# Tuning a minibinder against an Actinomycetes sulfur carrier protein

The target was a sulfur carrier protein from Actinomycetes.

Target sequence: MVTVLLPGPLRGEAGGASRLSVDAGGTLGAVLDELAADHPRLARRIRDERGELRRYVNVYVDGEDCRHSGGLATPVGEGAQVQVLPSVAGG

Starting binder sequence: DGELIRRVEELIKEAERLLEEVKKADIPDKKNLIDVVEFFIEIVKSFLQRVEAADPGDVEGRAKLYRFYKGLQKMLEMIKRGYEERKAQ

All structures and effects described here were computed, and none was measured in an experiment.

## 1. M78R and I79N

In the binder's third helix, M78 grazed target V88 and A89, while I79 rested against V88. Predicted affinity was lower for the mutant, so the starting design remained the running best. No reliable binding arrangement emerged. Polar side chains may have been poor partners for the nonpolar valine.

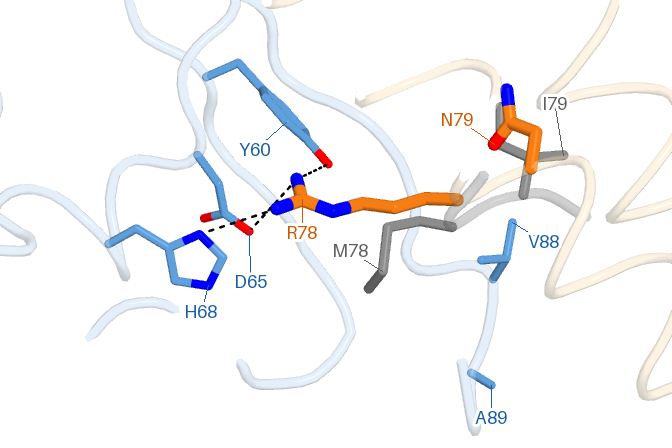
M78R and I79N near target V88 and A89, with old side chains gray, new ones orange and target residues blue. Each close-up shows one of several predicted models, with close polar atoms joined by dashes; the text follows the consensus of the predictions, so the two can differ.

## 2. F68Y and Y69H

Binder F68, also in helix 3, lay against the target loop at D62 and G63; its neighbor Y69 made no lasting contact. The mutant was superior by the score and became the running best. Y68 kept the loop contacts and added hydrogen bonds to target Q81 and Q83. Its hydroxyl probably helped, although H69, which stayed off the target, was not tested separately.

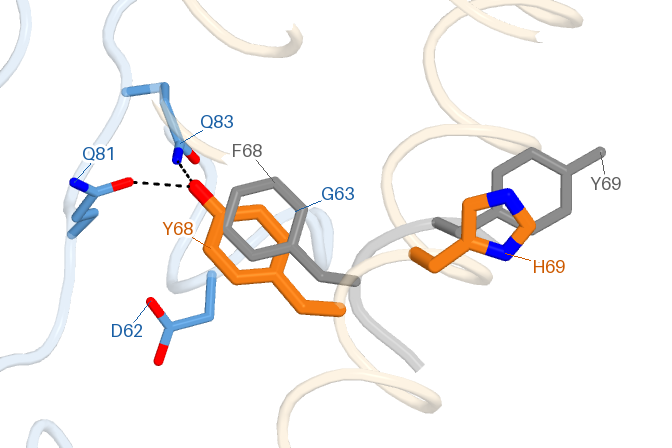
F68Y and Y69H with target D62, G63, Q81 and Q83.

## 3. F39K and E85A

F39, in binder helix 2, sat against target L5, L6, P7 and L85. Binder E85 touched target A89 and hydrogen-bonded to the G90 backbone. The pair was predicted to impair binding severely and was discarded. The mutant could not be placed with confidence, plausibly because lysine brought a charge to a hydrophobic patch.

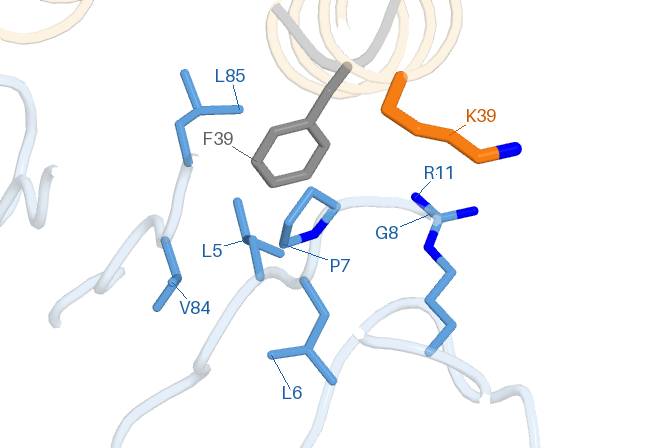
F39K with target L5, L6, P7 and L85.

## 4. E42I and R50S

Two polar links from helix 2 were involved: binder E42 formed a salt bridge with target R11, and binder R50 a hydrogen bond with target Q81. Predicted affinity was far lower, and the running best stood. The binding arrangement was uncertain. Perhaps neither replacement compensated for the link it removed, and β-branched isoleucine is also a less favorable helix former.

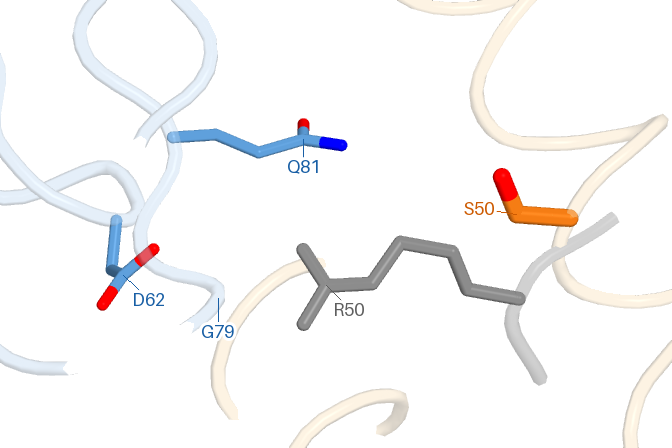
R50S with target D62, G79 and Q81.

## 5. E42M and Q49E

Binder E42, the partner of target R11, was replaced again, this time alongside Q49, which had no consistent contact. The mutations were predicted to improve binding, and both were kept. M42 settled against target L5 and S18, suggesting that a flexible nonpolar chain could stand in for the salt bridge. E49 made no steady contact. Elsewhere, binder F39 reached target V84, S46 hydrogen-bonded to target Q81, and R50 paired with target D62.

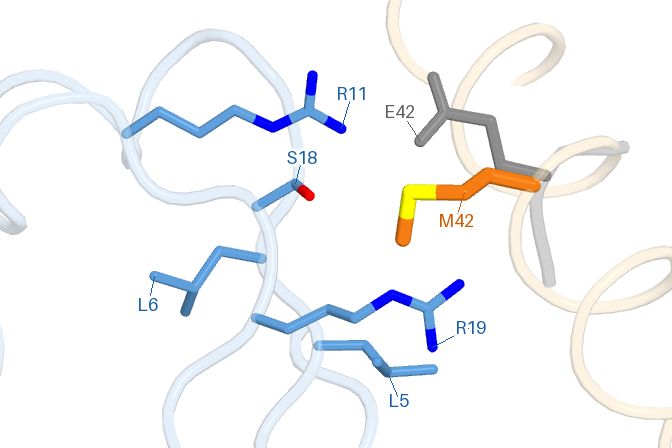
E42M with target L5, R11 and S18.

## 6. E16Q and V36A

E16, in binder helix 1, did not engage the target, whereas V36 in helix 2 touched target L85, P86 and V88. Predicted affinity was higher, making this mutant the running best. A36 retained only V88, Q16 stayed off the interface, and binder M78 now leaned on V88 too. A small, helix-favoring alanine may have eased the fit, but the contacts alone did not explain the gain.

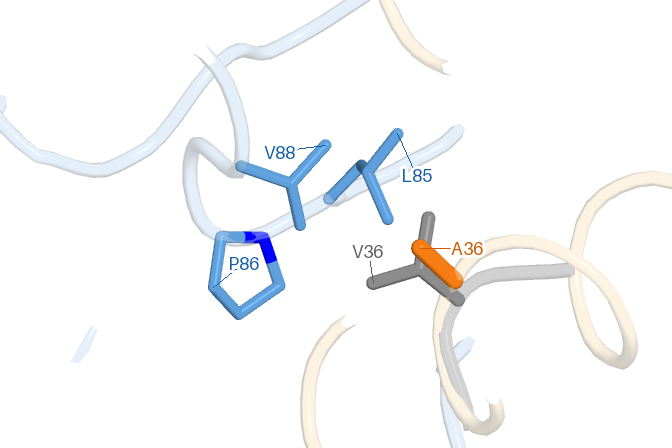
V36A with target L85, P86 and V88.

## 7. D35F and G71Q

Binder D35, in helix 2, rested on target P9, and G71 in helix 3 just brushed target G63. The mutant was far inferior by the score and was dropped. No dependable complex was modelled. Both replacements were larger, and glycine may have marked a spot with little room for a side chain.

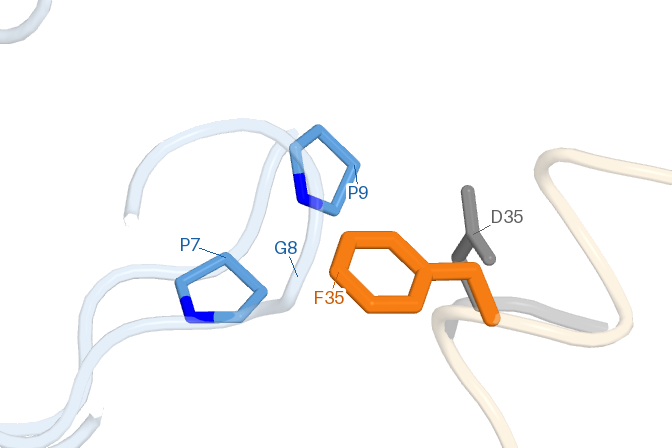
D35F, overlaid on the earlier design's pose, with target P7, G8 and P9.

## 8. D35S and R50M

D35 was the binder's contact with target P9, while R50 formed a salt bridge with target D62 and lay along Q81. Predicted affinity was lower, so neither mutation was retained. S35 still touched P9 and M50 still touched Q81, but the salt bridge was gone. The cost could have come from either position.

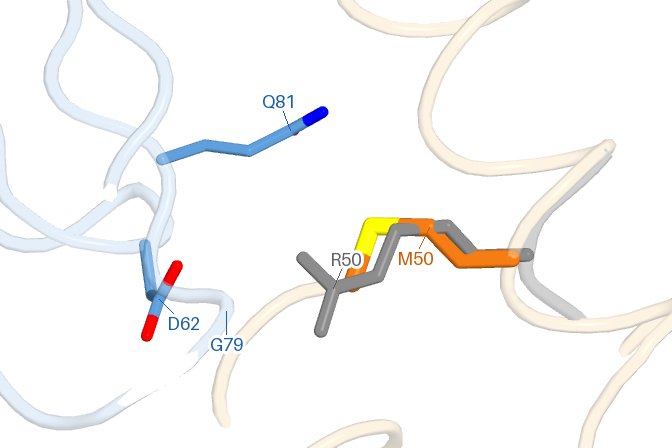
R50M with target D62, G79 and Q81.

## 9. F39A and Y68M

Binder F39 covered target L5, L6, P7, Q83, V84 and L85. Binder Y68 touched target D62, G63 and Q81 and hydrogen-bonded to Q81 and Q83. Replacing both rings was predicted to improve binding, giving a new running best.

A39 kept only P7, and M68 only D62. However, binder N32 gained a hydrogen bond to the target S87 backbone, A36 reached target P86, and I43 reached target L5, while E85 left target A89. Removing bulk may have let helix 2 seat better along its length.

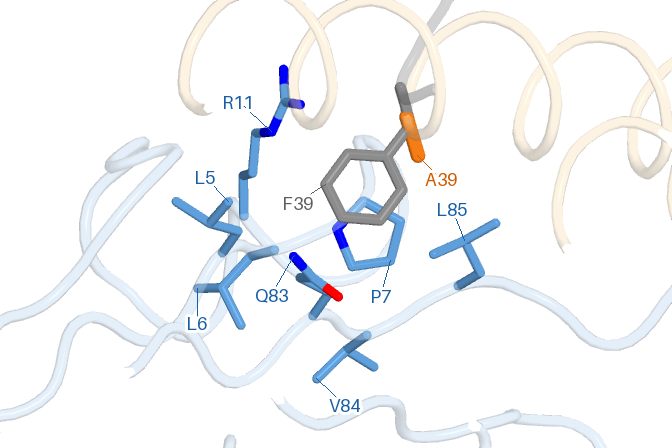
F39A with target L5, L6, P7, Q83, V84 and L85.

## 10. I43F and R50N

In helix 2, binder I43 touched target L5, Q83 and L85, while R50 paired with target D62 and hydrogen-bonded to the G79 backbone. Predicted affinity was essentially unchanged, and the running best stayed. F43 met the same partners as isoleucine, and N50 only skimmed target Q81. Binder M68 and I79 gained contacts with target Q81 and L85, respectively. Either the arginine's links mattered little or these gains offset their loss.

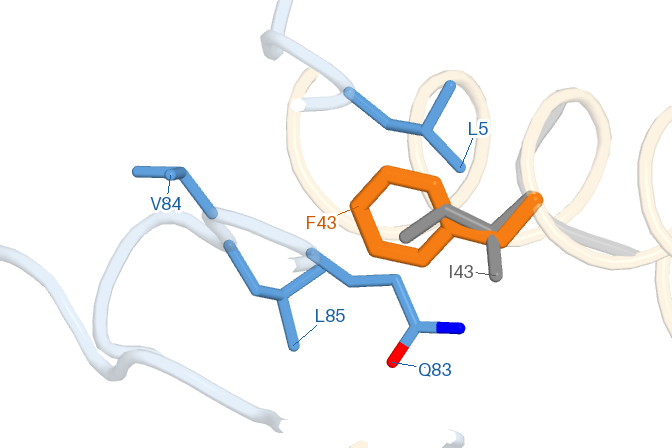
I43F with target L5, Q83, V84 and L85.

## 11. D35Y and G71F

Aromatic rings replaced binder D35, beside target P9, and G71, at the fringe of target G63. This was predicted to impair binding greatly, and the mutant was set aside. As in mutant 7, its position on the target was unresolved. Crowding again seemed likely, though it could not be assigned to one site.

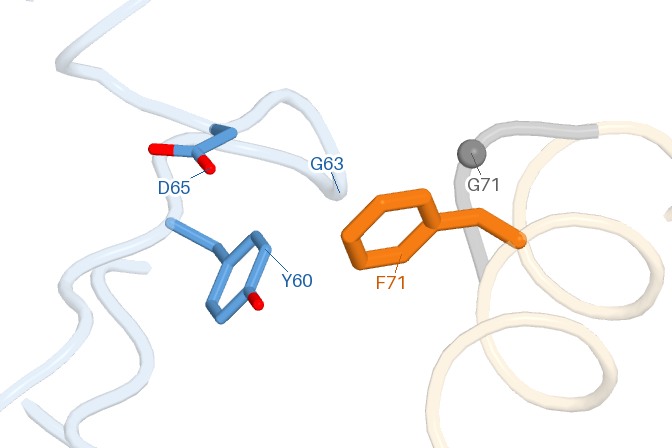
G71F with target Y60, G63 and D65.

## 12. F47H and R50L

Binder F47, in helix 2, lightly touched target Q81, and R50 held its links to target D62 and G79. The mutant was superior by the score and took over as the running best. H47 had no stable contact, L50 lay against Q81, and binder I79 gained target L85. Leucine, which suits helices, may have fitted the glutamine's nonpolar stem. The salt bridge appeared dispensable here, casting some suspicion on D35S in mutant 8.

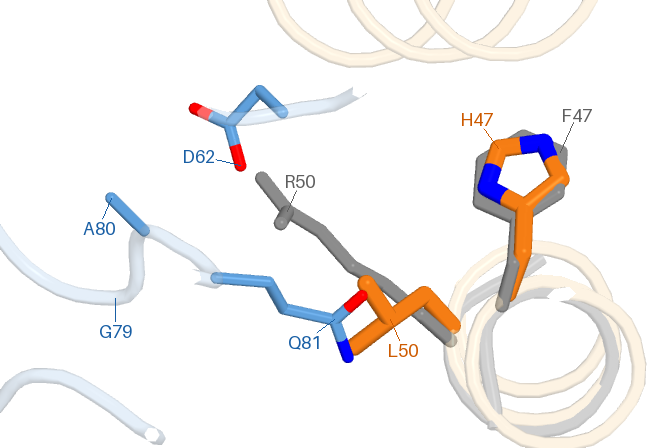
R50L and F47H with target D62, G79, A80 and Q81.

## 13. A39Y and M78W

Binder A39 touched target P7, and M78 had only a glancing contact with target V88. Predicted affinity was much lower, and both mutations were rejected.

Y39 spread over target L5, L6, P7, V84 and L85, hydrogen-bonding to the L5 and V84 backbones. W78 met target L85, S87, V88 and A89, and binder E85 regained A89. Yet binder N32, L33 and D35 lost target S87, V88 and P9, respectively. The large rings may have levered the start of helix 2 away.

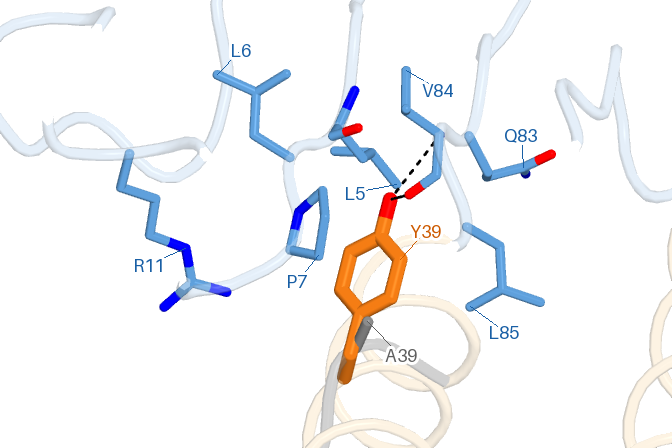
A39Y with target L5, L6, P7, V84 and L85.

## 14. I43L and S46Q

Binder I43 lay against target L5 and Q83, and S46, a turn further along, hydrogen-bonded to target Q81. By the score, the mutant was far inferior, leaving the running best in place.

L43 added target L85, and Q46 switched to a hydrogen bond with target R19. Binder E49 lost a salt bridge it had by then formed with R19, L50 left Q81, and M75 traded target L85 for G63. The longer glutamine may have competed for R19 and displaced its neighbors.

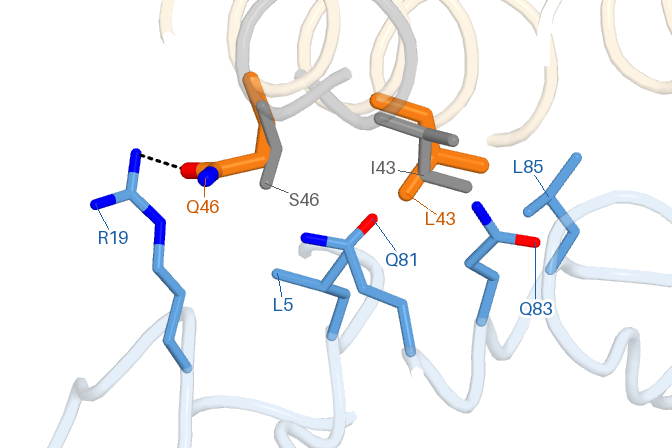
I43L and S46Q with target L5, R19, Q81, Q83 and L85.

## 15. I43Y and R86F

Binder I43 touched target L5 and Q83, while R86, near the end of helix 3, hydrogen-bonded to the target V88 backbone. The mutations were predicted to impair binding sharply and were not kept.

Y43 reached target L5, L6, Q83 and V84, with backbone hydrogen bonds to L5 and V84. F86 merely rested on target G90. Binder A36 gained target L85, and K64 lost target D62. Since phenylalanine had been tolerated at 43, the added hydroxyl or the loss of R86 was a likelier cause than the ring itself.

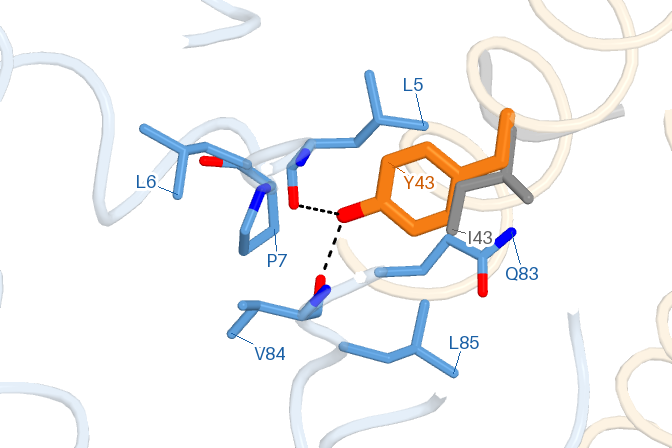
I43Y with target L5, L6, Q83 and V84.

## 16. A39L and M78E

Binder A39 sat by target P7, and M78 at the edge of target V88. Predicted affinity was far lower, so the running best was retained.

L39 touched target L6, P7 and L85. E78 hydrogen-bonded to target Y60 but came close to the similarly charged target D65. Binder M75 and R86 gained contacts with target G63 and V88, while E49, L50 and K64 lost target R19, Q81 and D62. Charge repulsion and renewed bulk at 39 could both have contributed.

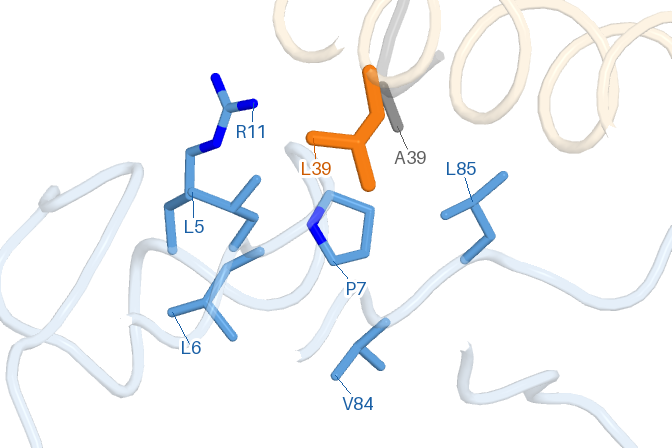
A39L with target L5, L6, P7 and L85.

## 17. D35E and M75S

Binder D35 touched target P9, and M75, in helix 3, spanned target Y60 and L85. The mutant was markedly inferior by the score and was abandoned. It had no trustworthy placement. Serine probably left the hydrophobic surface under methionine uncovered, although the longer acid at 35 may also have mattered.

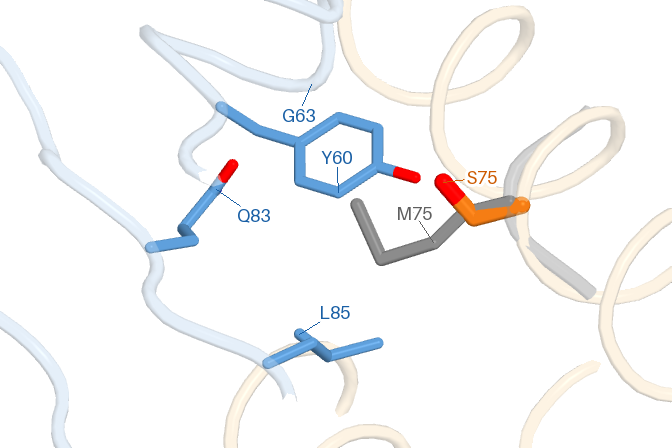
M75S, overlaid on the earlier design's pose, with target Y60, G63, Q83 and L85.

## 18. L50A and L72F

Binder L50 lay against target Q81, while L72 in helix 3 just reached target G63 and Q83. Predicted affinity was about the same, and the running best did not change. F72 made firmer contact with G63, A50 lost its contact, and binder E49 and I79 let go of target R19 and L85. The gain and losses may have cancelled, or each may have been minor.

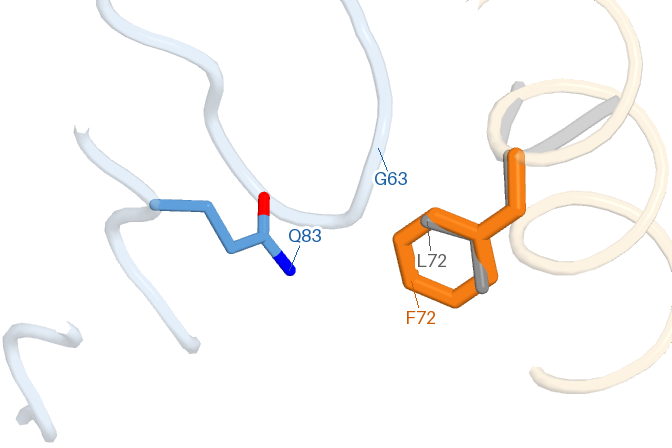
L72F with target G63 and Q83.

## The resulting design

Mutant 12 was the best overall, with a confidently modelled interface and far higher predicted affinity than the start. It carried E16Q, V36A, F39A, E42M, F47H, Q49E, R50L, F68M and Y69H.

Final binder sequence: DGELIRRVEELIKEAQRLLEEVKKADIPDKKNLIDAVEAFIMIVKSHLELVEAADPGDVEGRAKLYRMHKGLQKMLEMIKRGYEERKAQ

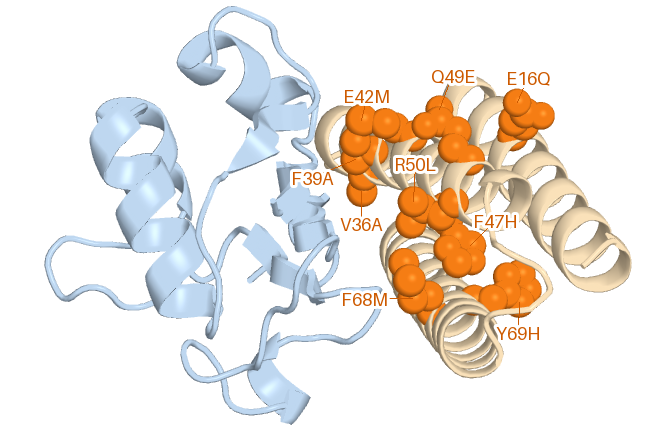
The final complex, with the target pale blue, the binder pale orange and side chains that differ from the start as orange spheres.

## What the target wants from a binder

Because mutations came in pairs, individual preferences remain inferences. The predictions favor a close, largely nonpolar fit by helices 2 and 3. Small alanines suit binder positions 36 and 39, facing target P86 and P7. Larger hydrophobic side chains belong around them: binder L33 against target V88, M42 and I43 against target L5, and M75 and I79 against target L85, with M75 also covering Y60. Binder L50 and M68 rest on target Q81 and D62, though position 50 appears fairly tolerant.

The favored polar links are hydrogen bonds from binder N32 and R86 to the backbones of target S87 and V88, another from binder S46 to target Q81, and salt bridges from binder E49 and K64 to target R19 and D62.

The predictions also favor keeping binder D35, G71 and M78, since every mutant that changed one scored lower. They argue against bulk or charge at binder position 39, a longer side chain at 46, an acid near target D65, and small polar replacements at 75 or 79. Above all, they favor side chains that let the whole helix settle over those that collect contacts at one spot.